A methionine, presented on a helix one turn from an asparagine, sits in the middle of the site we are looking at. The target is a thioredoxin domain-containing protein from Portibacter, possibly just one domain of it, and the binder is a 66-residue minibinder.

Here is the target: MSIYYMKTILYLFLITLISFGCTSSKDTAQKRSPKPKVQKIDKMDFHHNEKTTLTQVVDHAIAGNKLVFVDIYTDWCTPCKLMDQDVFSDDEMTKYMKANFVNYKVDGEKHNGPNLGVMYGVAGFPTLLILDQKGRVLERHDGALYQSGLRDMAARALSKASL

And here is the starting binder: MFMYRQVRRFLRFLGYSDREIDRMLRRASPRDRRVAEYFDRNPPQDEDDELIIFIFAMLLADRYGQ

Computed backbone of the complex, before any changes:
Amino acid sequence: MSIYYMKTILYLFLITLISFGCTSSKDTAQKRSPKPKVQKIDKMDFHHNEKTTLTQVVDHAIAGNKLVFVDIYTDWCTPCKLMDQDVFSDDEMTKYMKANFVNYKVDGEKHNGPNLGVMYGVAGFPTLLILDQKGRVLERHDGALYQSGLRDMAARALSKASL
Amino acid sequence: MFMYRQVRRFLRFLGYSDREIDRMLRRASPRDRRVAEYFDRNPPQDEDDELIIFIFAMLLADRYGQ
């Protein structure tokens, strides 16, 4: 418990400084006023290919007795950003995905992304893959999926892996 | 031959003879052969590259190796 107090120093600091930045009266009545940038909350606990290799992700999957979910994206891909905003932010979906998968974000244009894209035959973005612990593809979807499509993809992959 | 050197190296490691590898590569789709050529032009530089090419060799064996 006491360790949490060091982390809540921001809490006390925020109380005193909020009154300065000033939103004038209050617009508490509305909700999603300005939307923040999508990159904020990582509820999927994604590993990113900037710092994490496919080898390391597979090692994590073996250690956790999980499969690998791969989201191959680019910075210019609008459907990719919509998935980040609407699918990978959902509490129920992200809890399900973290329980069953090591989640891997791959920039298809950087780091190991070009080699992975060539090897897996990526022709467009996003490309969604579910891999077994040997890197073989259990499920593939070209393009974005919503929660139900992603859950169906995941359920099929988990069923194949148990055989 | 001297083509598809990286992929051949991993197929030999998986236990295939040169004759079997030649047959697989003759049966491979044009796309799969282009991927094999790509790894000759972009040889592995680290452990992760080795794994990526190894996974590709396993995929070729599954598709064409019987």

Nothing here is measured: the structures are computed, and each mutation's effect is inferred from how a model judges the interface.

That methionine is the target's M119, and the asparagine is N115. At the start, binder helix 3 lays V35, Y38 and F39 along the target helix carrying them. Binder helix 4 runs from the target's L54 and T55, across M119, to a loop containing R136. We make each mutant from the best design so far, the incumbent.

## M58R

Once M58R is made, the binder is predicted to grip the target far more loosely than the incumbent does. M58, on helix 4, only grazes the target's K134 and R136, and the arginine grazes K134 alone. Both neighbors are positively charged, so repulsion is a plausible cause.

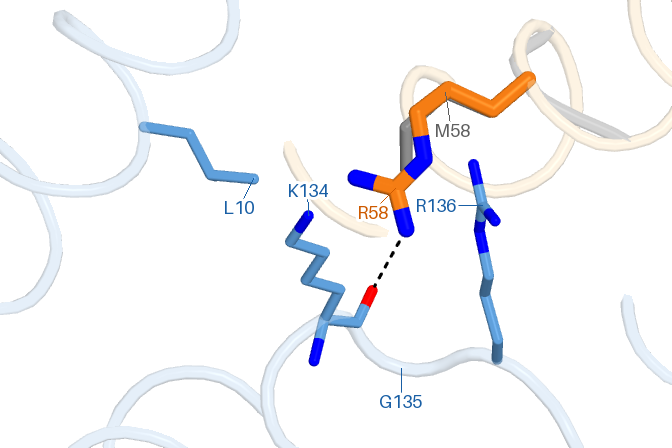
M58R near target L10, K134, G135 and R136, with the old side chain gray, the new one orange and target residues blue. These views use one predicted model apiece and draw its polar contacts as dashes; the discussion ignores those that don't recur across predictions.

## R31V

Here we model R31V, and it appears to impair binding severely. R31, on helix 3, has no steady contact with the target, yet with valine the model cannot place the binder reliably. Contacts don't explain this, though valine is a poorer helix former than arginine.

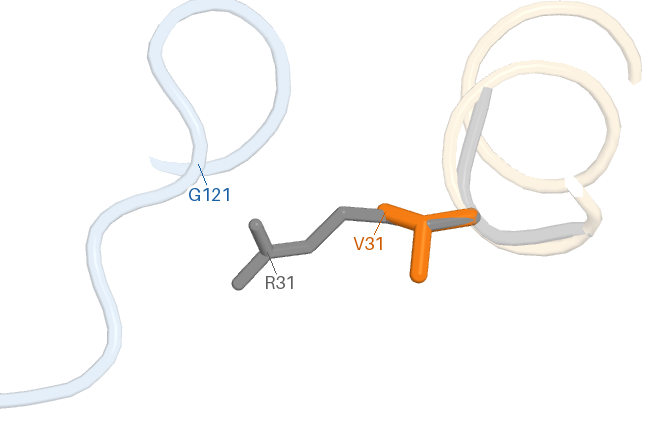
R31V and target G121, with the variant laid onto the earlier pose.

## D48E

The D48E mutant is predicted to bind far less tightly than the incumbent. D48, on helix 4, rests against the target's T53 and L54 and hydrogen-bonds to the backbone of L54 and T55, as well as to the T55 and N112 side chains. Glutamate gives no dependable pose. The charge is unchanged, so the extra carbon probably carries it past these partners.

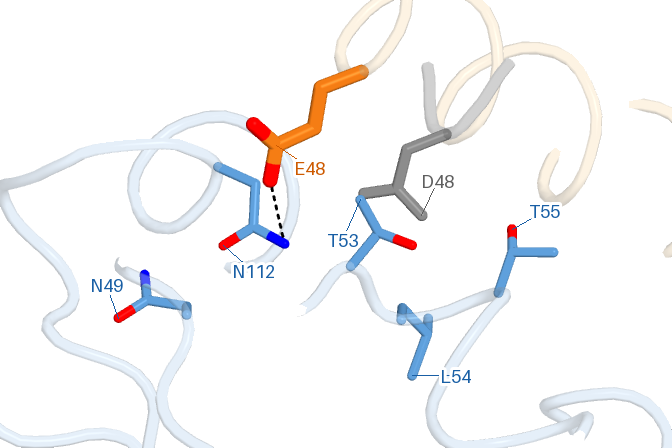
D48E among target N49, T53, L54, T55 and N112.

## V35M

With V35M in place, we expect a much looser grip. V35 sits against the target's V118, and methionine leaves the model unsure where the binder goes. A long, flexible side chain may not fit where a compact one does.

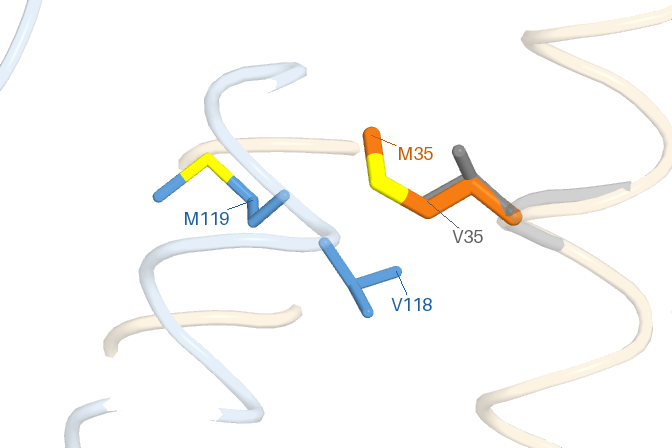
V35M beside target V118 and M119, with the variant laid onto the earlier pose.

## R31N

Next we model R31N, which appears to weaken binding, though less than valine does. Neither arginine nor asparagine touches the target steadily. Both replacements remove a charge and favor helices less, so the effect may lie within the binder.

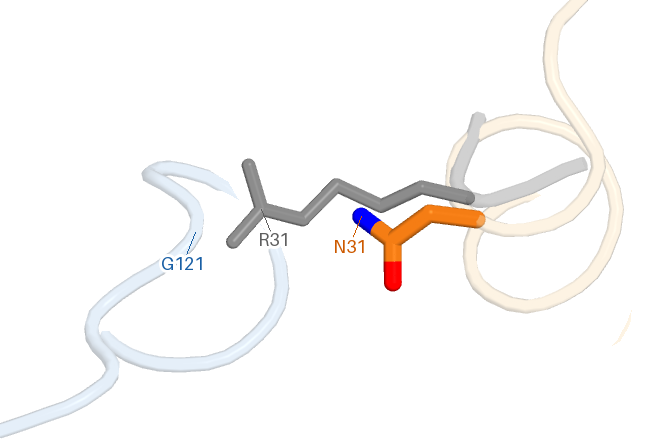
R31N near target G121.

## L51F

The L51F mutant binds more tightly than the incumbent in the prediction. Leucine, on helix 4, lies against the target's L54 and T55. Phenylalanine keeps those contacts and also reaches V58, so the ring likely covers more of this nonpolar patch. We carry L51F forward as the incumbent.

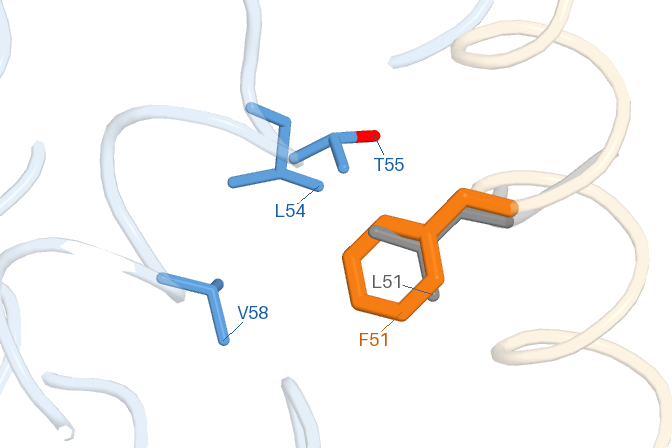
L51F with target L54, T55 and V58.

## Y38A

Once we make Y38A, the predicted grip is far looser. The tyrosine hydrogen-bonds to the target's N115 and leans on N115 and V118. Alanine has neither the hydroxyl nor the ring, and no reliable pose emerges. We can't tell which loss matters more.

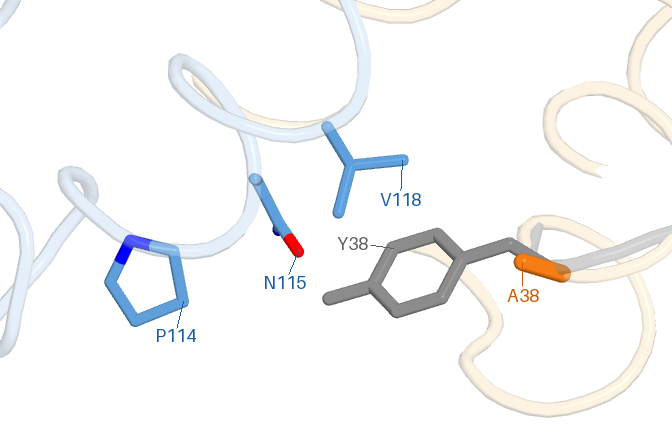
Y38A facing target P114, N115 and V118, with the variant laid onto the earlier pose.

## E50Y

Modeling E50Y suggests badly impaired binding. E50, on helix 4, has no lasting target contact, whereas tyrosine settles against the target's L14. So a new contact need not help, and the contacts leave this drop unexplained.

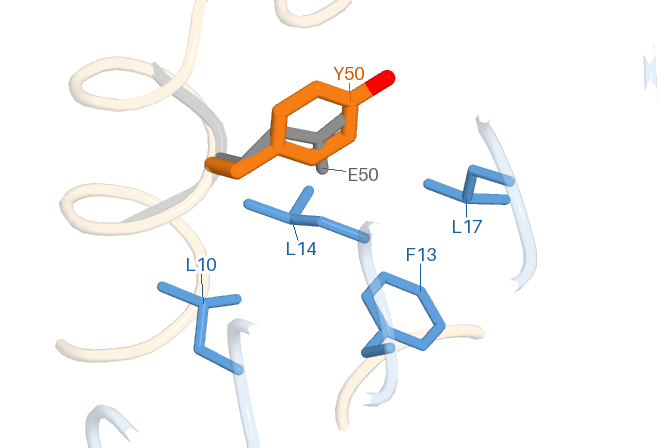
E50Y near target L10, F13, L14 and L17.

## I55G

The I55G mutant is computed to bind far less tightly. I55 nestles against the target's M119 and G135, and with glycine the binder finds no convincing placement. Removing the side chain probably leaves a hole, and glycine may also loosen helix 4.

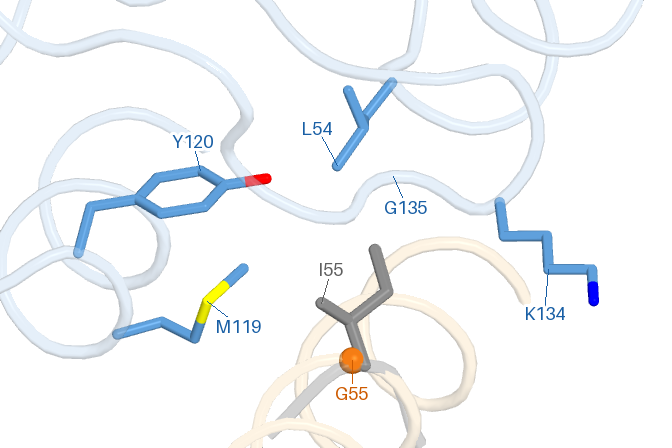
I55G among target L54, M119, Y120, K134 and G135.

## E47I

Make E47I, and the binder is expected to hold on much more weakly. E47, on helix 4, only brushes the target's T55, yet isoleucine leaves the pose uncertain. So light a contact hardly accounts for that.

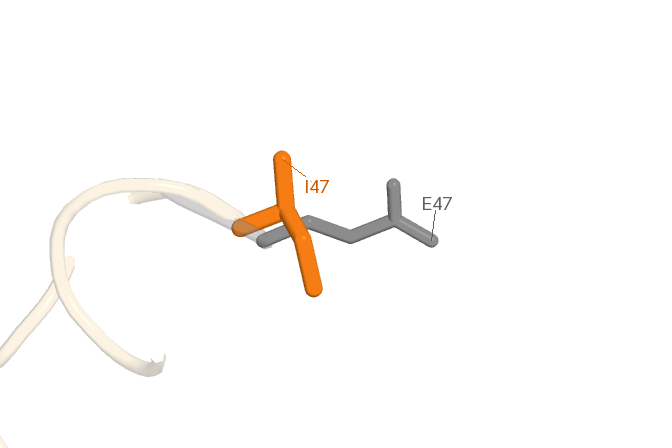
E47I laid onto the earlier pose, with no target residue close enough to draw.

## F56V

Now we model F56V, and binding appears to suffer greatly. Valine still touches the target's M119, as phenylalanine does, but the pose shifts. Binder F39 loses M119 and binder I52 loses N115. The large ring seems to hold the surrounding packing in register.

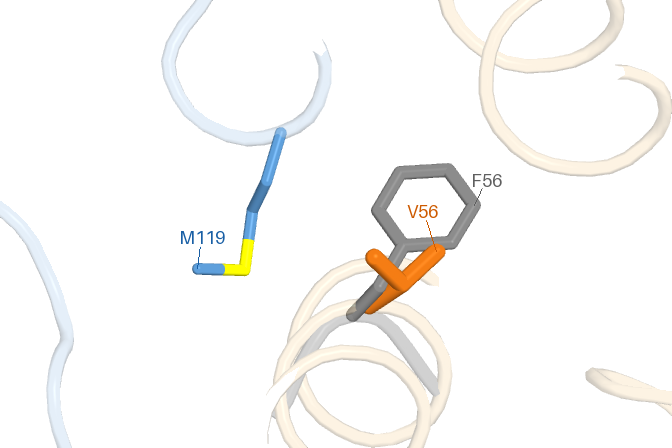
F56V against target M119.

## F39Y

The F39Y mutant has a far lower predicted affinity than the incumbent. Phenylalanine presses on the target's N115 and M119. Tyrosine trades that packing for a hydrogen bond to N115, while binder Y38 loses its own bond there. The added hydroxyl may compete for a partner already taken.

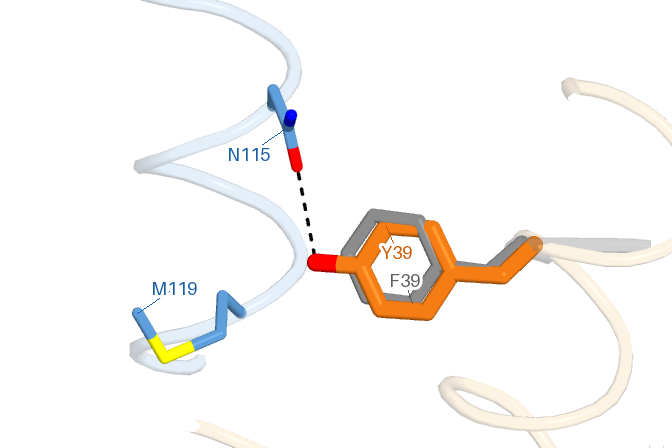
F39Y with target N115 and M119.

## E47L

After E47L, the modeled grip is much looser. Glutamate skims the target's T55, leucine skims T55 and Y11, and the binder shifts. As with isoleucine, losing the charge may matter more than any contact.

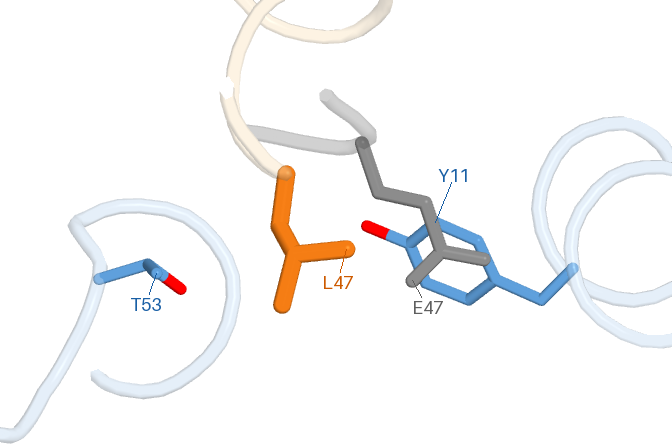
E47L near target Y11 and T53.

## I55M

When we model I55M, it appears to impair binding sharply. Methionine keeps isoleucine's contacts with the target's M119 and G135 and adds L54. However, binder F39 loses M119 and binder F51 loses V58. Taken with the glycine result, this suggests a pocket that needs filling with the right shape.

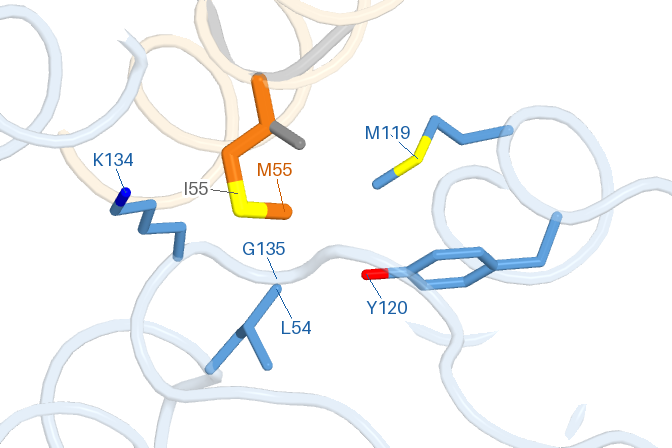
I55M among target L54, M119, Y120, K134 and G135.

## E47Y

The E47Y mutant is predicted to bind much less tightly. Tyrosine, like glutamate, scarcely meets the target's T55, but the pose moves. Binder D48 loses its hydrogen bond to T55, and binder M58 comes away from K134. Every replacement here is uncharged and fares poorly, so the acidic side chain may help position this end of helix 4.

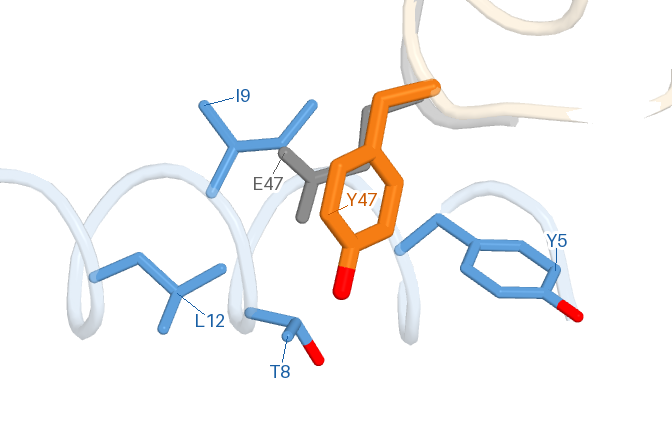
E47Y near target Y5, T8, I9 and L12.

## L59E

Once L59E is made, the binder is predicted to grip more tightly than the incumbent does. Leucine, on helix 4, lies against the target's R136. Glutamate only brushes R136 and V137, and binder M58 loses its packing on K134. The contacts thin out, so the gain may come from a negative charge near this positive loop. L59E joins L51F in the incumbent.

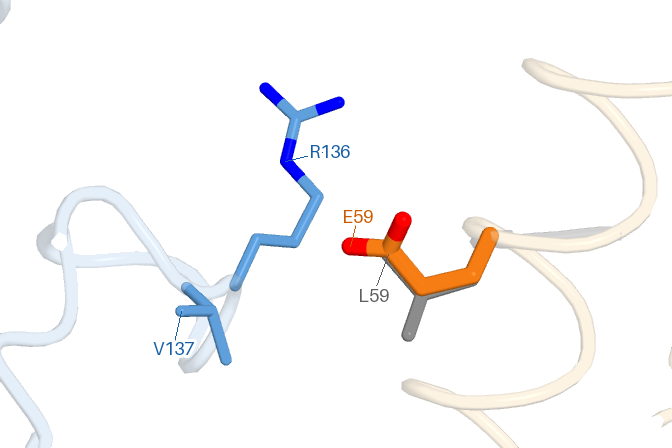
L59E beside target R136 and V137.

## E59D

Modeling E59D appears to leave binding about where it is. Aspartate forms a salt bridge with the target's R136, which glutamate merely brushes, yet brings no clear gain. That fits the idea that nearby negative charge matters more than a specific pairing. The incumbent keeps E59.

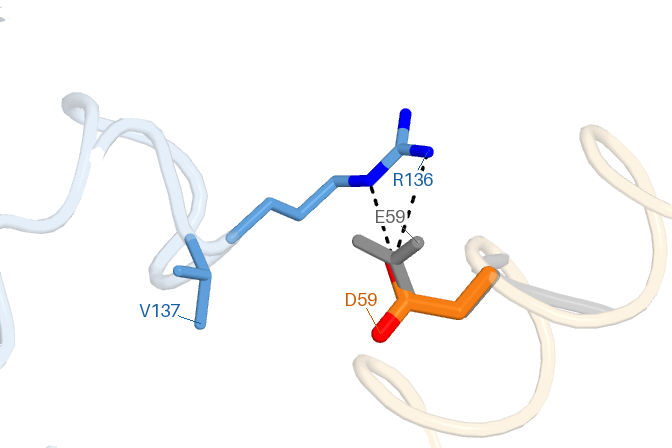
E59D beside target R136 and V137.

## What this target wants

The best design is L51F/L59E, predicted to bind far better than the start, with a confidently modeled interface.

Here is its sequence: MFMYRQVRRFLRFLGYSDREIDRMLRRASPRDRRVAEYFDRNPPQDEDDEFIIFIFAMELADRYGQ

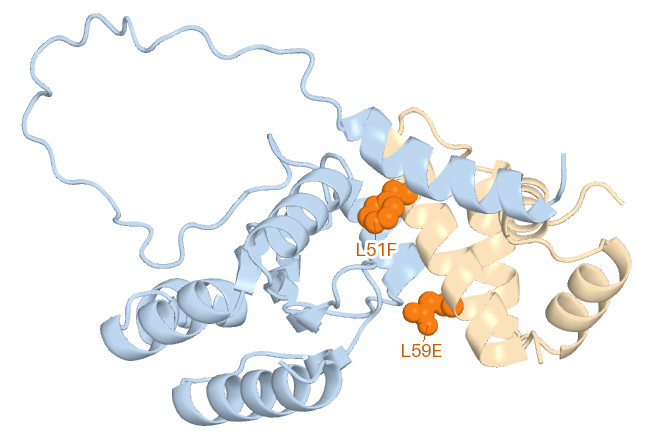
The final complex, with the target pale blue, the binder pale orange and the changed side chains as orange spheres.

The predictions favor closely fitted nonpolar packing around the target's M119, supplied by binder F39, I52, I55 and F56. They favor a compact V35 against target V118, and an aromatic F51 reaching target L54, T55 and V58. Binder F13 and F54 also rest on target L10, though neither is tested.

Among the polar positions, the predictions favor a short aspartate at binder 48, bonding to target L54, T55 and N112. They also favor tyrosine at 38, which shares target N115 with the untested D49. Near target R136, where binder D62 makes a salt bridge, either acidic residue suits position 59.

The predictions argue against a positive charge at binder 58, a hydroxyl at 39, smaller side chains at 38, 55 or 56, and longer ones at 35, 48 or 55. They also favor keeping the binder's charged R31, E47 and E50, even though these make little or no contact with the target.